# Designing a minibinder for an MmcQ/YjbR family protein

The target is an MmcQ/YjbR family DNA-binding protein from Chromobacteriaceae. None of these binders has been made or tested; structures and binding effects alike are predictions.

Target sequence: MPLPAALFDEMLDHARALPGAEFDVKWGGTRVVSIGGKMFLVCGEAGISYKVADDDFLALSGLPGVRPAPYLARARWVQVVSLEALAPDDIRRGIERSRQLVLSKLPKAQRQAWS

Starting binder: SEEELEEAFVKLVRAVKAGNEAAIEAALEEFAEALIRYLGLDPKDKKTIKEVIRPQFKQFAKAENKKETRKLFKEIIELIKFIFFGGDYDEDDQ

Co-folded model of the target and the binder:
């Protein structure tokens, strides 16, 4: 049950509108969005991946259509592979939270530029 | 060194383009070992490193010049850093 192609564009458009967002295409077609050079959204063939809070990881990754992002469970990334449990707005809020989590780990000068 | 790592990468790309399975396996092994040394990764992760790289072979086959090969090299380094350092890898912390 692949995600609709339009959903990827919608989530990328949302992420790119956030302050300090940096868009790139990597690894032969994977669309990514970064803040301060650190990725907070990865959109590839398998799904939409973003960072979540430590406290949310088990609950989110256990939802239908959501899994630990391959190889990134220890970094607390999830991957949405279907809209079975999460609605598009849930993903938008997740992307916003991912940006904040990644931003919070940047050097102070960078954090202040995009707070 | 980055030069040794890039040389190992170039060998891998050439082997992939030639379709020589034995050369591919040897070059992939060498490149994974060089990555472990360069990035300070755990040698026990060598199998995972190779699994992460294999899906990228289709991009390696498409590289037509040195500039494209170097771009792929940088992208592979970024991928490995992302996987093993969770996106928290800082190039200045090397």
């Amino acid at each position: 049950m692949p995600l609709p192609a339009a959903l990827f564009d919608e989530m990328l458009d949302h992420a790119r509108a956030l302050p300090g967002a940096e868009f790139d295409v990597k690894w032969g077609g994977t669309r990514v969005v970064s803040i301060g050079g650190k990725m907070f959204l990865v959109c590839g063939e398998a799904g939409i991946s973003y960072k979540v809070a430590d406290d949310d990881f088990l609950a989110l990754s256990g939802l239908p259509g959501v899994r630990p992002a391959p190889y990134l469970a220890r970094a607390r990334w999830v991957q949405v592979v279907s809209l079975e449990a999460l609605a598009p707005d849930d993903i938008r809020r997740g992307i916003e939270r991912s940006r904040q989590l990644v931003l919070s780990k940047l050097p102070k000068a960078q954090r202040q530029a995009w707070s | 060194s980055e030069e040794e790592l890039e040389e190992a990468f170039v060998k891998l790309v050439r082997a992939v383009k030639a379709g020589n399975e034995a050369a591919i396996e040897a070059a992939l092994e060498e490149f994974a070992e060089a990555l472990i040394r360069y990035l300070g990764l755990d040698p026990k992760d060598k199998k995972t490193i190779k699994e992460v790289i294999r899906p990228q072979f289709k991009q390696f086959a498409k590289a037509e010049n040195k500039k494209e090969t170097r771009k792929l090299f940088k992208e592979i380094i970024e991928l490995i850093k992302f996987i093993f350092f969770g996106g928290d890898y800082d190039e200045d912390d090397q």

The 94-residue binder meets the target through helices 3 and 4 and its tail. On helix 3, T48 and V52 rest against target Y71. On helix 4, E75 and L79 engage target W27, E78 pairs with target K26, and F82 and I83 cover a hydrophobic patch around target L72. In the tail, D88 pairs with target K105.

Each candidate changes the parent, the best binder so far, and is compared with it.

## E78R/Y89F

Problem: What does E78R/Y89F do to binding?

Solution: It weakens predicted binding, and the parent stays. Binder E78 forms a salt bridge with target K26, and tail residue Y89 hydrogen-bonds through its backbone to target K38. The candidate has no reliable pose. Arginine may repel K26, though neither change is tested alone.

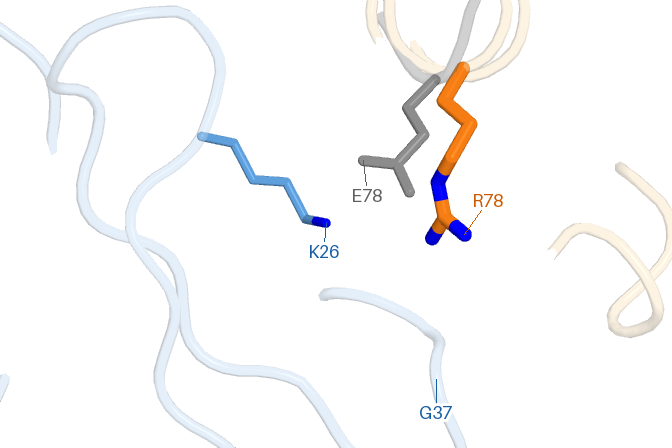
E78R near target K26 and G37, with the old side chain gray, the new one orange and target residues blue. In every panel, a dashed line is a polar contact in that particular model; the text goes by what most predictions agree on, which may be fewer bonds.

## F60Q/F82L

Problem: Does F60Q/F82L make the binder bind better?

Solution: Yes, predicted binding goes up, and this becomes the parent. Binder F82 touches target M39, V42, L72 and W77; the smaller leucine keeps L72 and W77 and adds A75. Position 60, on helix 3, makes no steady contact either way. The pose shifts, bringing binder E51, Q56 and K71 to target Y71, W27 and D24, respectively. That reseating may explain the gain, but either change could cause it.

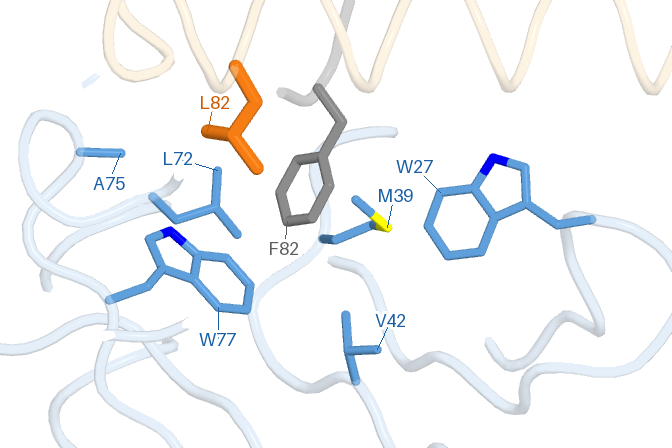
F82L among target W27, M39, V42, L72, A75 and W77.

## E75Q/G86A

Problem: What does E75Q/G86A do to affinity?

Solution: It sharply reduces predicted affinity, so the parent stays. Binder E75 lies against target K26 and hydrogen-bonds with target W27, despite the like charge of nearby target D24. Tail residue G86 only grazes target K51 and A75. No dependable pose remains. The acid may be needed beside K26, or alanine may restrict the tail.

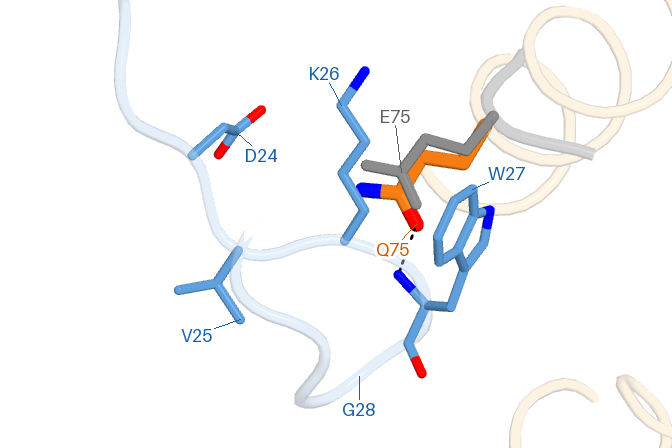
E75Q beside target residues D24 through G28.

## V52F/K71W

Problem: How does V52F/K71W affect binding?

Solution: It greatly weakens predicted binding and is dropped. Binder V52 rests on target Y71, while K71, on helix 4, forms a salt bridge with target D24 and a hydrogen bond to the backbone of target V25. The candidate cannot be placed with confidence. Tryptophan cannot supply that charge, and phenylalanine may crowd Y71.

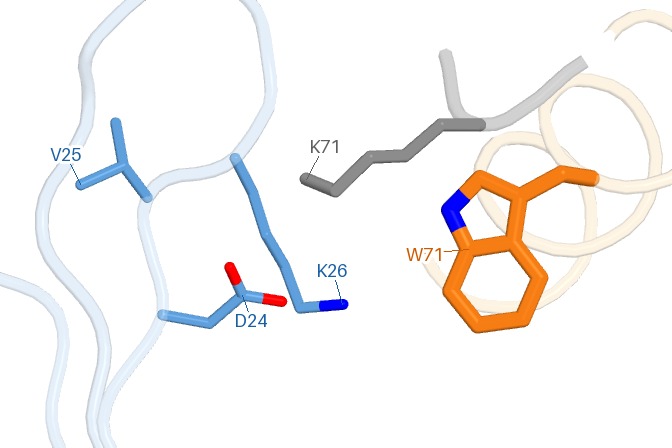
K71W beside target D24, V25 and K26.

## A27R

Problem: Does A27R improve binding?

Solution: No, predicted binding stays about the same, and the parent stands. Neither side chain at this helix 2 position steadily touches the target. Elsewhere, binder Y89 settles against target K38, and binder E51 loses its hydrogen bond to target Y71.

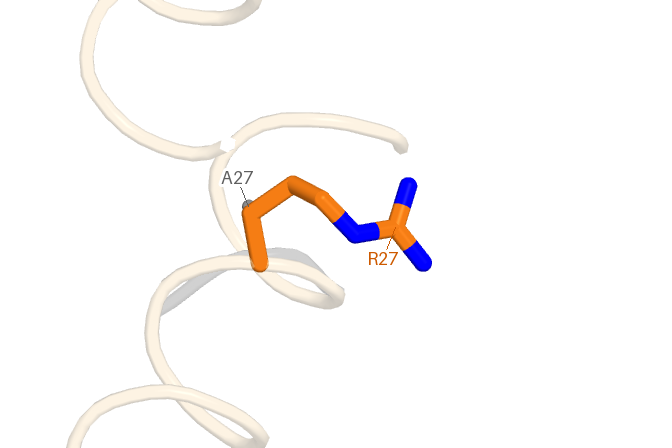
A27R, with no target residue close enough to draw.

## T48D/K71Q

Problem: What happens to affinity with T48D/K71Q?

Solution: Predicted affinity falls steeply, and the parent stays. Binder T48 leans on target Y71, and binder K71 holds target D24 and V25. The candidate finds no convincing pose. Glutamine can hydrogen-bond but cannot form a salt bridge, and aspartate may be a poor neighbor for the aromatic ring.

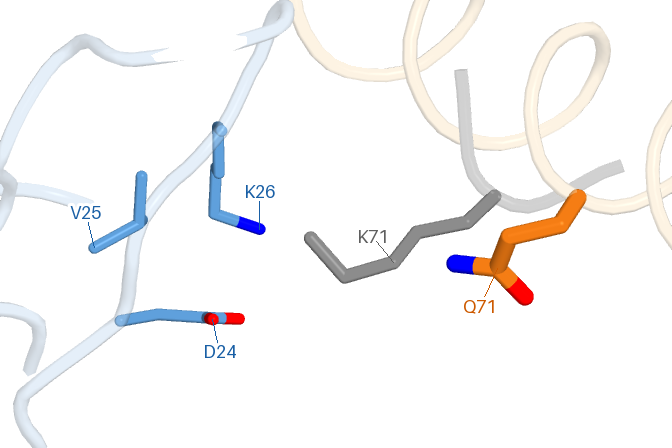
K71Q near target D24, V25 and K26.

## L72Q/I83L

Problem: What does L72Q/I83L do to binding?

Solution: It weakens predicted binding considerably and is set aside. On helix 4, binder L72 touches target W27, and I83 touches target Y71 and L72. The new pose is uncertain. Glutamine puts a polar group where a hydrophobic one meets tryptophan, while leucine alters the branching at 83; either could be responsible.

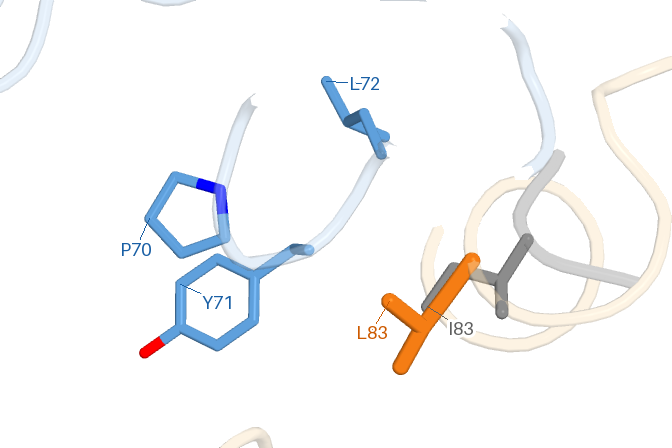
I83L beside target P70, Y71 and L72.

## E51W/K71L

Problem: Does E51W/K71L make the binder bind better?

Solution: No, it is predicted to bind far worse, so the parent stays. Binder E51, on helix 3, hydrogen-bonds to target Y71, and leucine cannot reproduce binder K71's bonds to target D24 and V25. No reliable pose emerges. Tryptophan, glutamine and leucine at 71 all accompany large losses, suggesting that the lysine matters, although each comes with a second change.

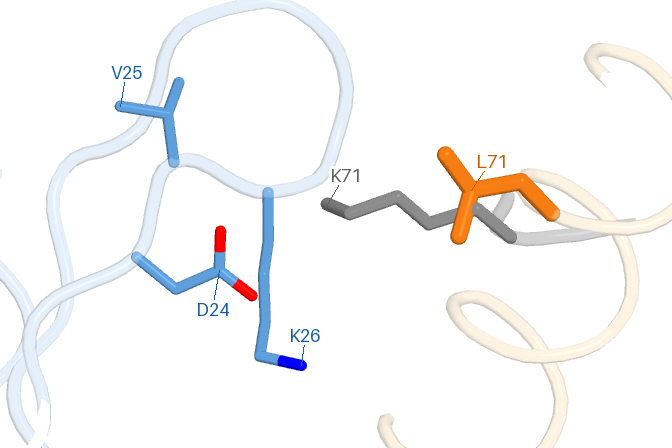
K71L next to target D24, V25 and K26.

## E75Y/I83M

Problem: What does E75Y/I83M do to affinity?

Solution: It greatly reduces predicted affinity and is dropped. Tyrosine at 75 touches target K26 and M39 but loses glutamate's hydrogen bonds with target W27. Methionine at 83 keeps target Y71 but releases target L72. As the pose shifts, binder E78 reaches target M39, while binder Q56 and Q59 lose contacts with W27 and E51 loses its bond to Y71. The loosened hold on W27 plausibly contributes.

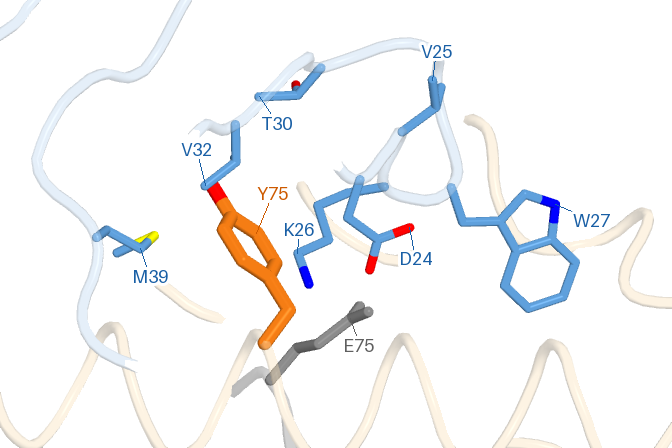
E75Y among target D24, V25, K26, W27, T30, V32 and M39.

## E78R/D88E

Problem: How does E78R/D88E affect binding?

Solution: It weakens predicted binding sharply, and the parent stays. Binder E78 and D88 form salt bridges with target K26 and K105, respectively. The candidate has no trustworthy pose. D88E keeps its charge, whereas E78R reverses one. Both candidates carrying R78 fare worse, making repulsion the likelier, though unproven, cause.

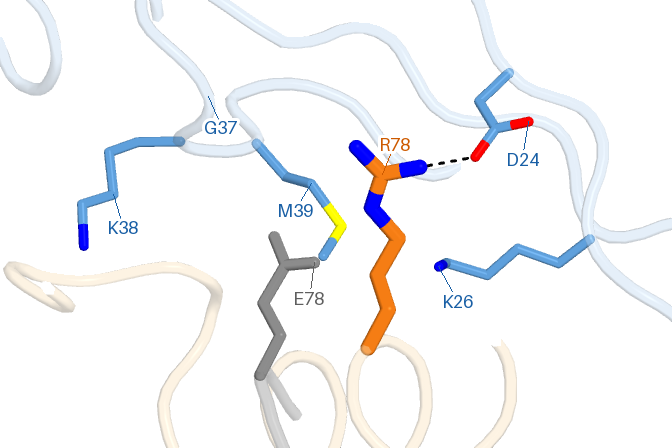
E78R near target D24, K26, G37, K38 and M39.

## Q56I

Problem: Does Q56I improve binding?

Solution: Yes, predicted binding goes up, and this becomes the parent. Both side chains at this helix 3 position touch target W27, but hydrophobic isoleucine probably suits the indole ring better. Binder E78 gains a salt bridge with target K38, which binder Y89 now also touches. The gain comes even though binder Q59 leaves W27 and binder E51 loses its bond to target Y71.

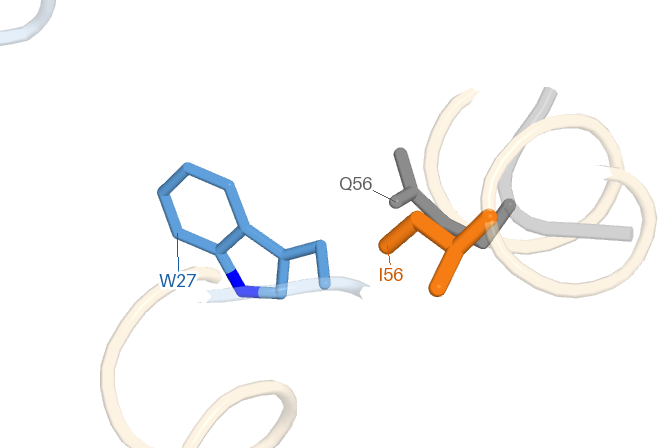
Q56I beside target W27.

## V52S/Q94L

Problem: What happens to affinity with V52S/Q94L?

Solution: Predicted affinity is left much as it was, and the parent stands. Serine touches target Y71 as valine does, so a small polar residue seems tolerable at 52. The binder's terminal Q94 only brushes target Q110, and leucine makes no steady contact. Binder E78 switches its salt bridge from target K38 to K26.

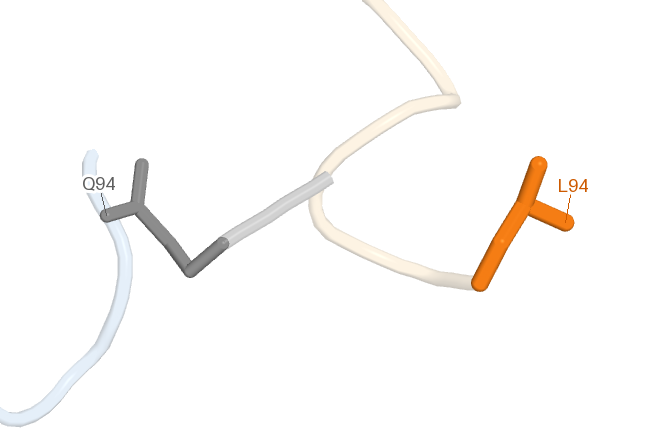
Q94L, with the old binder overlaid on the new pose and no target residue close enough to draw.

## E29D

Problem: What does E29D do to binding?

Solution: Nothing notable; predicted binding holds steady, and the parent stays. Neither acid at this helix 2 position steadily contacts the target. Binder Q59 gains hydrogen bonds to target T30 and the backbone of target W27, without evident benefit.

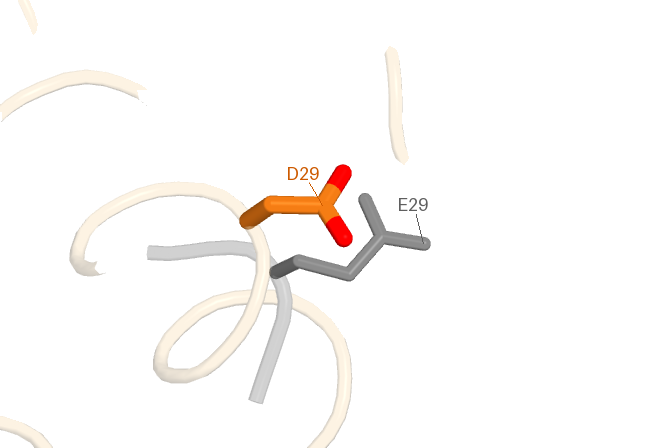
E29D, with no target residue near enough to show.

## E91R

Problem: Does E91R make the binder bind better?

Solution: No, predicted binding stays about the same, and the parent stands. In the binder's tail, E91 just grazes target P107, whereas arginine lies against target K105. Binder D93 gains a salt bridge with target R111. Such peripheral contacts may be too mobile to add much.

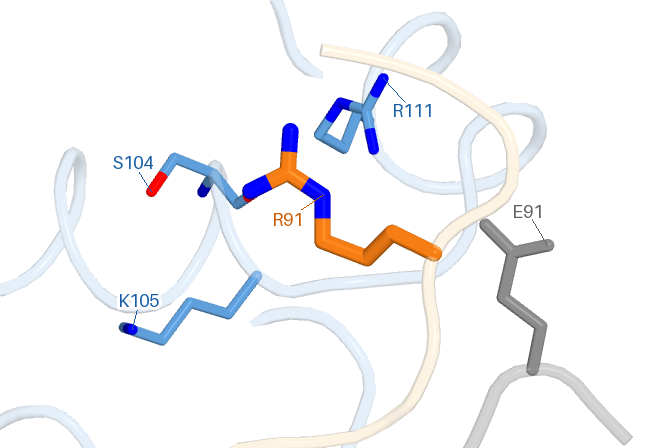
E91R near target S104, K105 and R111, with the old binder overlaid on the new pose.

## E3K/E75D

Problem: What does E3K/E75D do to affinity?

Solution: It raises predicted affinity, and this becomes the parent. Position 3, on helix 1, makes no steady contact before or after. At 75, the shorter aspartate adds a salt bridge with target K26, while remaining near target D24. Glutamate's hydrogen bond to the backbone of target W27 gives way to one from the binder's own backbone. Binder E78 moves from target K38 to K26 and touches target M39. Having both acids on K26 probably helps, though E3K may contribute.

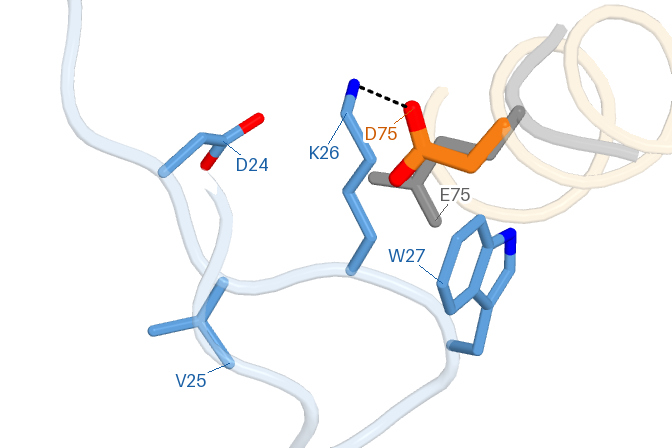
E75D beside target D24, V25, K26 and W27.

## E2K

Problem: How does E2K affect binding?

Solution: Predicted binding holds steady, and the parent stays. Neither residue at the start of helix 1 makes steady contact with the target, which probably explains why the charge reversal matters little.

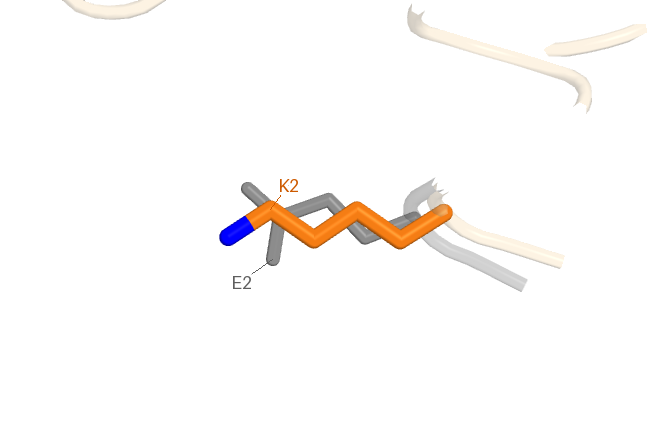
E2K, with no target residue close enough to draw.

## The resulting design

The best design carries E3K/Q56I/F60Q/E75D/F82L. It has a confidently modelled interface and is predicted to bind far better than the starting binder.

Final binder: SEKELEEAFVKLVRAVKAGNEAAIEAALEEFAEALIRYLGLDPKDKKTIKEVIRPIFKQQAKAENKKETRKLFKDIIELIKLIFFGGDYDEDDQ

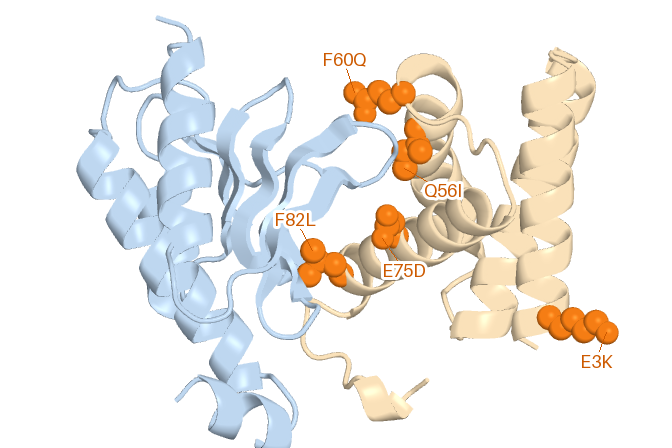
The whole final complex, with the target pale blue, the binder pale orange and the side chains that differ from the start as orange spheres.

## What this target wants

The predictions favor hydrophobic side chains around target W27, supplied by binder I56, L72 and L79, with Q60 against neighboring target G28. They also favor aliphatic L82 and I83 on the patch formed by target Y71, L72, A75 and W77. Binder T48 and V52 flank Y71, and serine appears acceptable at 52.

Around these patches, the predictions favor complementary charges: binder K71 for target D24, binder D75 and E78 for target K26, and binder D88 for target K105. Binder F84 adds a backbone hydrogen bond to target R74.

They argue against removing the charge at 71 or 75, reversing it at 78, or replacing binder L72 or I83, although all of that evidence comes from paired changes. The single changes in helices 1 and 2 and the far tail bring little predicted benefit.